User: The target is a CHRD domain-containing protein from Cytophagia, possibly just one domain of it: MKQNAAFLLLLLAFWGCKKDEQPVPTDPNLVQFDVQLLGKNEVPETISLASGTFKGTYNKTTKILNYTLTYKDMTASAAHFHKGAVTSTGAIVINIATVAFASPLSSQTAVLNTQQETDLLAGAWYVNVHSAIYQTGEIRGQLVKKSE

The starting design is a 93-residue minibinder: GLEEIEALFREALARRPSSEEYDLARRALAGEAFSPEQQRIIIRAFQELGMRYLAEADFESAEDYRQTFRDLREWLAEMRERLAERQERAERQ

Computed backbone of the complex, before any changes:
């Protein structure tokens, strides 16, 4: 009885280790984004305790960004992709949501044009989430490529 | 510091009319325990009061503004932890 349970645990550990150790080939046409949204990243900064995540995969062949946006500890009224440097505000590039929405939100962009692709891959876009208290934005994160 | 921020909130709330969110905030300063939904309302109420203070107060310098900003954020985090602790304690009883 105890030996069979220990044997099963070893099998599970061995099986898991084998799968985790095998490298997955990096697809050069897929670009990953995995960023935190925080109040300290907004311009102007917010005292908000809310946080969020943006996890996305950009396919350079299809020119489509697939993503999941999360937030917690806030009531969201809108969310956007913006073009702007880390220390400045910028124009809306693409609406994520124009009305209140629940977390998580999974979606995709339309096909990006060349300028949008260039800007995204250069880290010139940010995502923010708005609220009634913080109408110009409560939490923000810059879309920089995930390290290779 | 944090004692100064709490005093600011007590004073600000003393001047506010009764409302659901402000009455919950007053009770939070009195040490009461709340549900997770009420805790979110309370923290949002203090955030509103804090941002209003930052917008309306007459700061002597940019550093005083930045220090008050940091103290507000820290106080909000501490209050959130206190509310969670009170809930956990009340649920064990």
């Amino acid at each position: 009885m105890k030996q069979n349970a220990a044997f099963l645990l070893l099998l599970l550990a061995f099986w898991g280790c084998k799968k985790d150790e095998q490298p997955v080939p990096t697809d050069p046409n897929l670009v990953q984004f995995d960023v935190q949204l925080l109040g300290k990243n907004e311009v102007p900064e917010t005292i908000s305790l809310a946080s969020g995540t943006f996890k996305g995969t950009y396919n350079k062949t299809t020119k489509i960004l697939n993503y999941t946006l999360t937030y917690k500890d806030m009531t969201a009224s809108a969310a956007h992709f913006h073009k702007g440097a880390v220390t400045s505000t910028g124009a809306i590039v693409i609406n994520i949501a124009t009305v209140a929405f629940a977390s998580p939100l999974s979606s995709q962009t339309a096909v990006l044009n060349t300028q949008q692709e260039t800007d995204l891959l250069a880290g010139a876009w940010y995502v923010n989430v708005h609220s009634a208290i913080y109408q110009t934005g409560e939490i923000r994160g810059q879309l920089v490529k995930k390290s290779e | 510091g944090l004692e100064e921020i709490e005093a600011l909130f007590r004073e600000a709330l003393a001047r506010r009319p009764s409302s659901e969110e402000y009455d919950l905030a007053r009770r939070a300063l009195a040490g009461e325990a709340f549900s997770p939904e009420q805790q979110r309302i309370i923290i949002r109420a203090f955030q509103e009061l804090g941002m209003r203070y930052l917008a309306e107060a007459d700061f002597e310098s940019a550093e005083d503004y930045r220090q008050t900003f940091r103290d507000l954020r820290e106080w909000l985090a501490e209050m959130r932890e206190r509310l969670a602790e009170r809930q956990e304690r009340a649920e064990r009883q």

Where do they meet?

Reply: Mostly on target loops. Binder helix 3 puts R44 against target D73, M74, I133 and E138, Q47 against target Y134, and M51 against target I47 and Y134. From helix 4, binder F69, L72 and L76 surround target I47, while binder R80 reaches target L49 and D73. All structures here are computer models, so the binding outcomes drawn from them are predictions, not measurements.

User: Each round mutates the reference, the best binder so far. What does G50->Y do?

Reply: Binder G50, in helix 3, only grazes target I47. With tyrosine, the design ranks far lower and is set aside. No reliable bound arrangement emerges, possibly because a large ring cannot fit where glycine lets the helix approach the target.

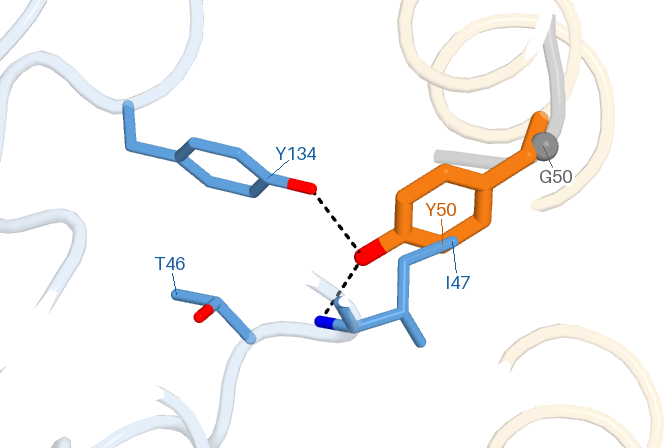
Binder G50->Y beside target T46, I47 and Y134, with the old side chain gray, the new one orange and target residues blue. These views use one predicted model apiece and draw its polar contacts as dashes; the text counts only contacts that most of the models share.

User: What about F69->L?

Reply: Binder F69 rests against target E45, T46 and I47. Predicted binding is improved, and this becomes the reference. Leucine keeps target E45 and I47, while binder R73 gains a salt bridge to target E45 and a hydrogen bond to the target's T46 backbone. Binder R44 loses target M74. The smaller side chain may give R73 room to reach the loop.

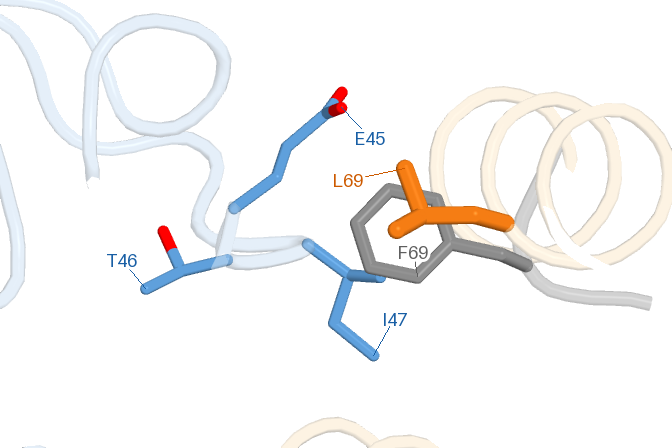
Binder F69->L with target E45, T46 and I47.

User: How does M51->E fare?

Reply: Binder M51 now lies against target T46, I47 and Y134. Glutamate outperforms it in silico and is carried forward. It still touches target I47 and Y134, and hydrogen-bonds to both, reaching I47 through its backbone. Satisfying these polar groups probably helps. Binder R44 also regains target M74 and a hydrogen bond to the target's D73 backbone, and binder Q47 meets target S48.

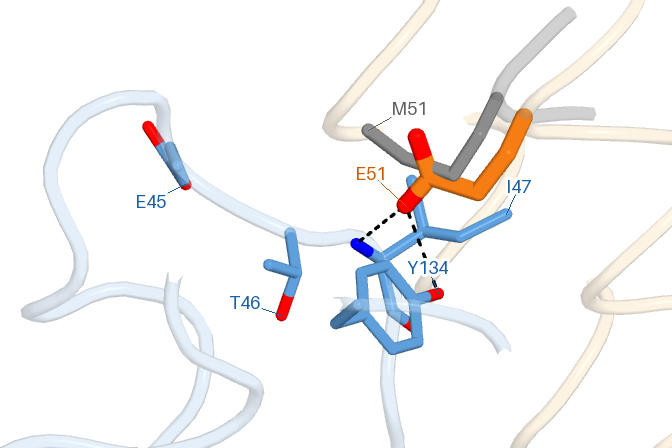
Binder M51->E with target E45, T46, I47 and Y134.

User: And D23->E?

Reply: Binder D23, in helix 2, has no lasting contact with the target. Predicted binding is essentially unchanged, so D23 stays. Glutamate makes none either, and keeping the same charge away from the interface presumably alters little.

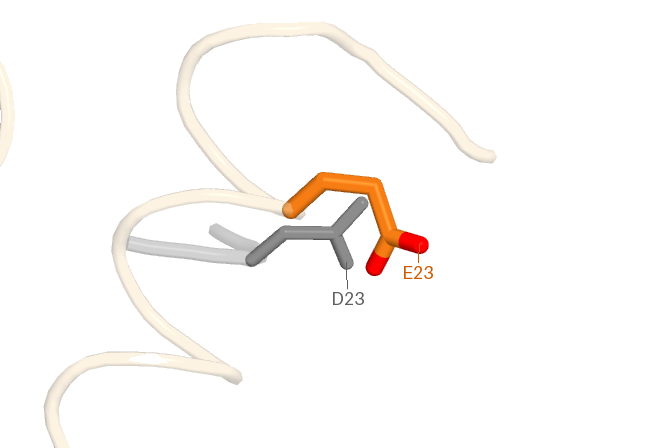
Binder D23->E, with no target residue near enough to draw.

User: What happens with R73->K?

Reply: Binder R73, in helix 4, touches target K40, E45 and I47, with a salt bridge to E45 and a hydrogen bond to the T46 backbone. The mutant ranks about level, and the reference stands. Lysine only brushes target K40, I47, S48 and L49, so the contacts do not explain why it costs so little.

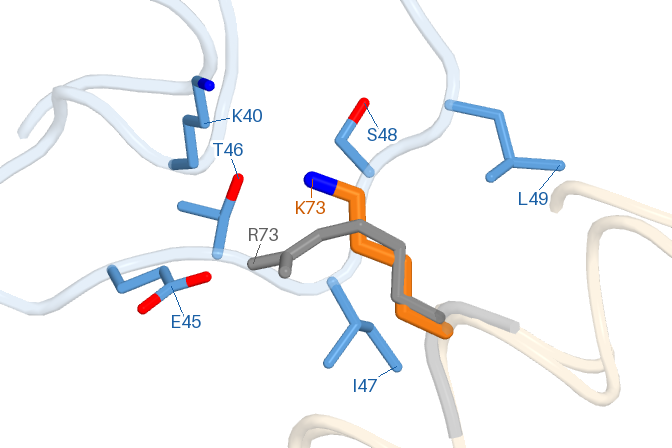
Binder R73->K with target K40, E45, T46, I47, S48 and L49.

User: What about reversing a charge with R80->D?

Reply: Binder R80 leans on target L49 and forms a salt bridge with target D73. Predicted affinity hardly moves, and R80 remains. Aspartate keeps the L49 contact without the bridge, suggesting that this charge pair contributes little.

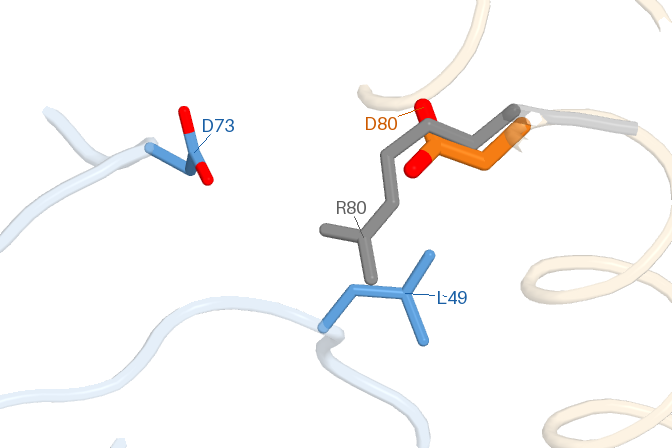
Binder R80->D with target L49 and D73.

User: And L69->I?

Reply: Binder L69 sits against target E45 and I47. The two designs rank about equally, leaving leucine in place. Isoleucine touches the same pair, so moving the branch in a side chain of equal size appears tolerated.

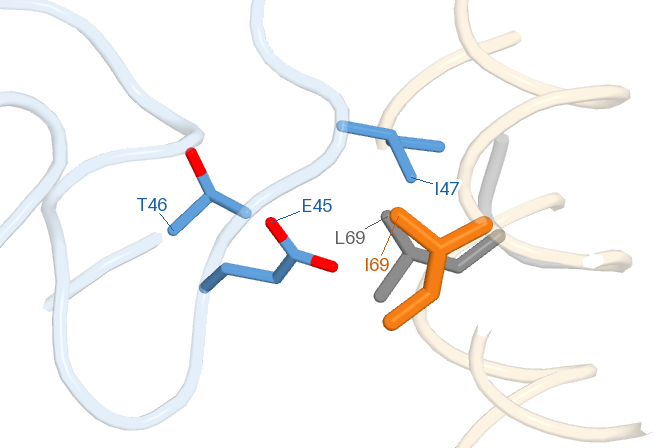
Binder L69->I with target E45, T46 and I47.

User: What does Q47->T do?

Reply: In the reference, binder Q47 contacts target S48. Predicted affinity is higher with threonine, which joins the reference. Binder T47 lies against target Y134 instead, while binder R73 loses its packing against target E45 but keeps the salt bridge. A short, branched side chain may fit more neatly beside the aromatic ring.

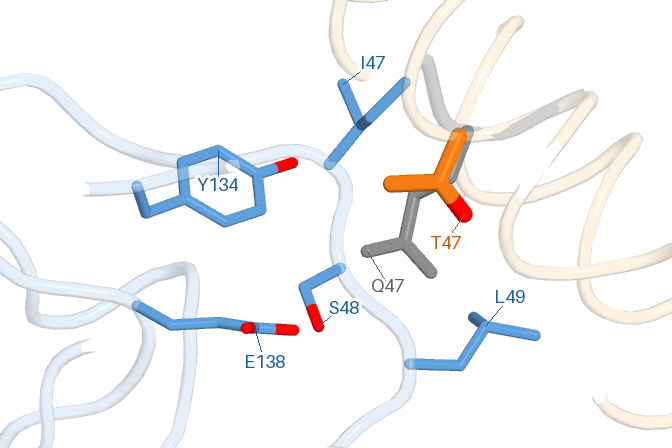
Binder Q47->T with target I47, S48, L49, Y134 and E138.

User: How about E51->L?

Reply: Binder E51 touches target I47 and Y134, hydrogen-bonding to Y134 and the I47 backbone. Predicted binding is much weaker, so glutamate stays. Leucine retains only target I47, and its side chain cannot form hydrogen bonds, a likely cause of the drop. Binder T47 gains target I47, but binder R44 loses target M74 and its salt bridge to target E138.

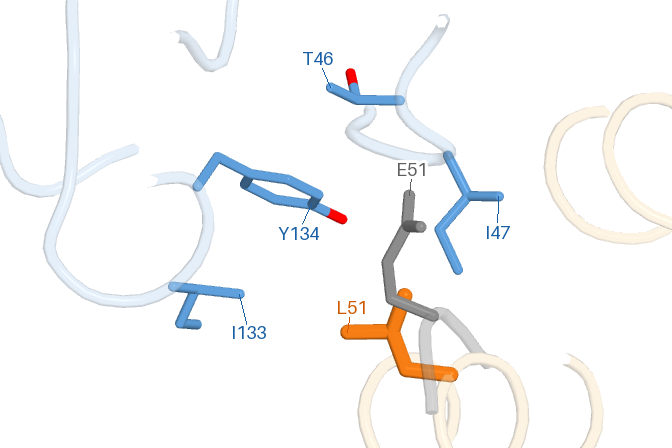
Binder E51->L with target T46, I47, I133 and Y134.

User: What comes of L72->V?

Reply: Binder L72, in helix 4, presses against target I47. Predicted binding is about the same, and leucine is retained. Valine still reaches that residue, as binder T47 now does too, so leucine's extra length seems dispensable.

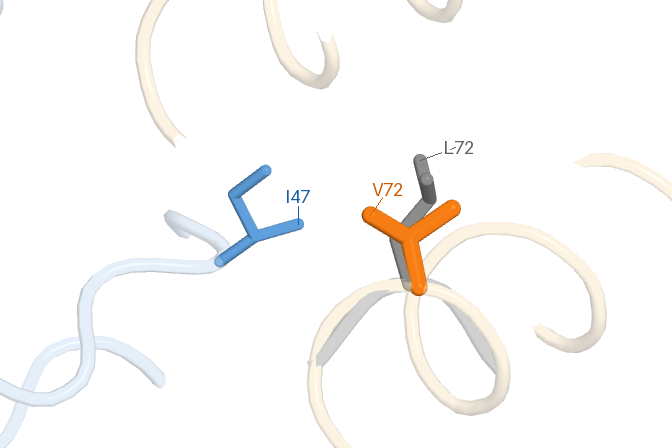
Binder L72->V with target I47.

User: And L72->A?

Reply: This trims the same contact with target I47 further. The ranking holds roughly steady, and so the reference stays. Even alanine touches target I47, and binder R73 again packs against target E45. The helix probably runs close enough for a methyl group to suffice.

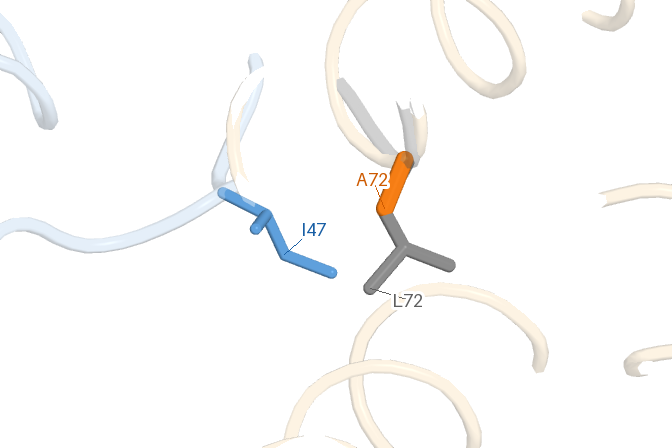
Binder L72->A with target I47.

User: What if E51->M restores the starting residue?

Reply: The mutation replaces the glutamate that hydrogen-bonds to target Y134 and the target's I47 backbone. It underperforms in silico by a wide margin and is dropped. Methionine touches target T46, I47 and Y134, and binder T47 picks up target I47, but both hydrogen bonds are gone. As with leucine, nonpolar contact apparently cannot replace them.

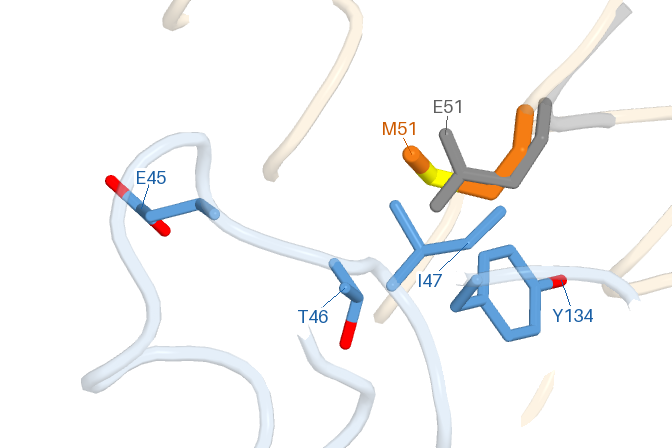
Binder E51->M with target E45, T46, I47 and Y134.

User: How does R44->V fare?

Reply: Binder R44 hydrogen-bonds to the target's D73 backbone, touches target M74 and pairs with target E138. Predicted binding is reduced, so arginine is kept. Valine merely skims target I133, which binder E48 now contacts. It is probably too short, and it lacks the charge and hydrogen-bond donors that these partners suit.

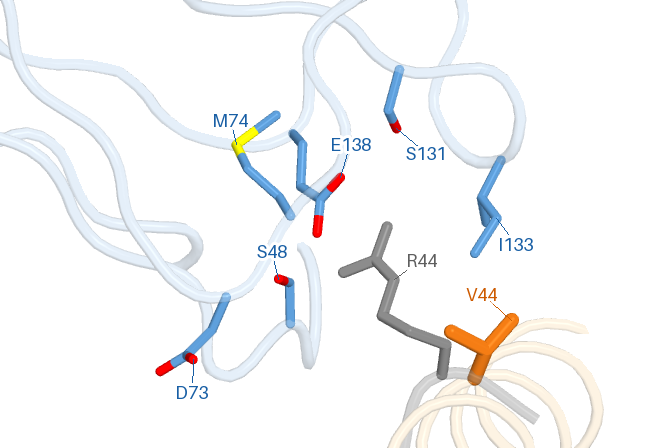
Binder R44->V with target S48, D73, M74, S131, I133 and E138.

User: What about L69->Y?

Reply: Binder L69 contacts target E45 and I47. Tyrosine ranks far lower and is not adopted. It touches target E45, T46 and I47 and hydrogen-bonds to E45 and the T46 backbone. Binder R73 loses its links to target K40 and T46 and its E45 salt bridge, bonding to the target's S48 backbone instead. Since lysine at binder position 73 sheds those bonds at little cost, and phenylalanine at 69 also trails leucine, aromatic bulk is the likelier problem.

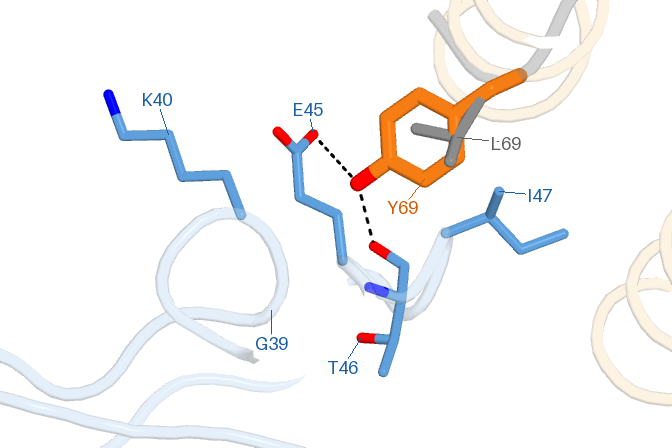
Binder L69->Y with target G39, K40, E45, T46 and I47.

User: And T47->R?

Reply: Binder T47 rests on target Y134. Predicted affinity is far lower, and threonine stays. The new arginine touches target I47 and Y134 and forms a salt bridge with target E138, while binder R44 loses both target E138 and M74. The two arginines may compete for one acidic partner and repel each other.

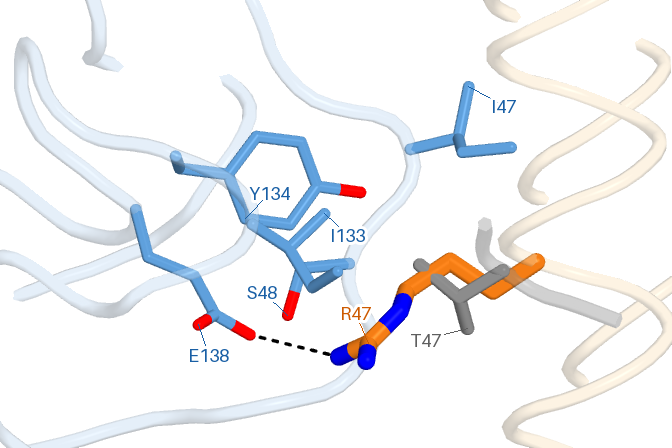
Binder T47->R with target I47, S48, I133, Y134 and E138.

User: What does R80->M do?

Reply: Binder R80 touches target L49 and pairs with target D73. There is no clear shift in predicted binding, so the reference holds. Methionine keeps only L49, as aspartate does, again suggesting that charge matters little here.

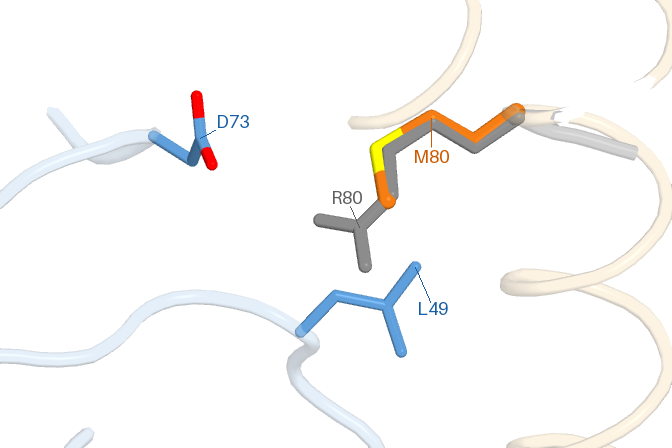
Binder R80->M with target L49 and D73.

User: How about L69->T?

Reply: Binder L69 lies against target E45 and I47. Threonine ranks about even with leucine, which remains. It makes only glancing contact with those residues, so avoiding bulk seems more important here than filling the space.

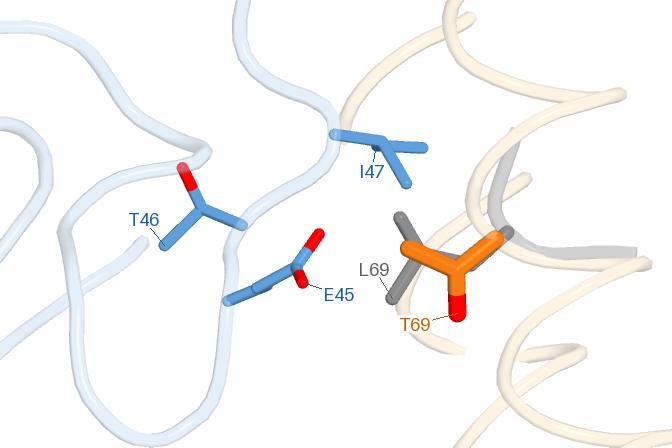
Binder L69->T with target E45, T46 and I47.

User: Which design ranks highest overall?

Reply: The one carrying F69->L, M51->E and Q47->T, which ranks far higher than the start and has a confidently predicted interface: GLEEIEALFREALARRPSSEEYDLARRALAGEAFSPEQQRIIIRAFTELGERYLAEADFESAEDYRQTLRDLREWLAEMRERLAERQERAERQ

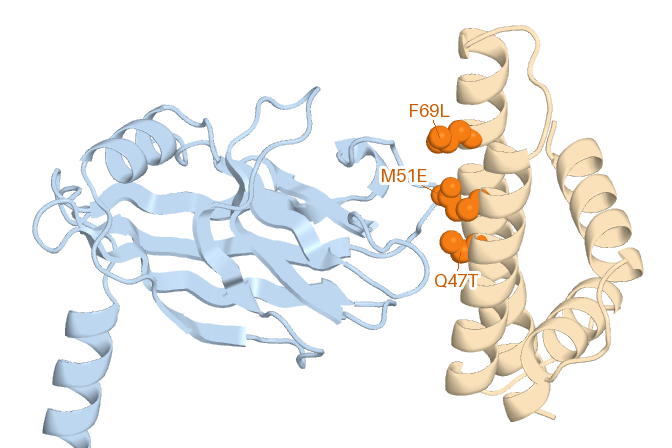
The whole final complex, with the target pale blue, the binder pale orange and side chains that differ from the start as orange spheres.

User: What does this target want from a binder?

Reply: The predictions favor specific polar contacts from helix 3: glutamate at binder position 51 to hydrogen-bond with target Y134 and the I47 backbone, and arginine at 44 to reach target E138 and the D73 backbone. Between them, they favor compact threonine at binder position 47 and glycine over tyrosine at 50.

Helix 4 covers target I47 and L49 and appears more forgiving. Binder position 69 accepts leucine, isoleucine or threonine, 72 can shrink to alanine, 73 takes arginine or lysine, and 80 needs no particular charge. Binder L76 and A77 also touch this patch, but their preferences are untested.

The predictions argue against aromatic rings at binder position 69, nonpolar replacements at 51 or 44, and a second arginine at 47.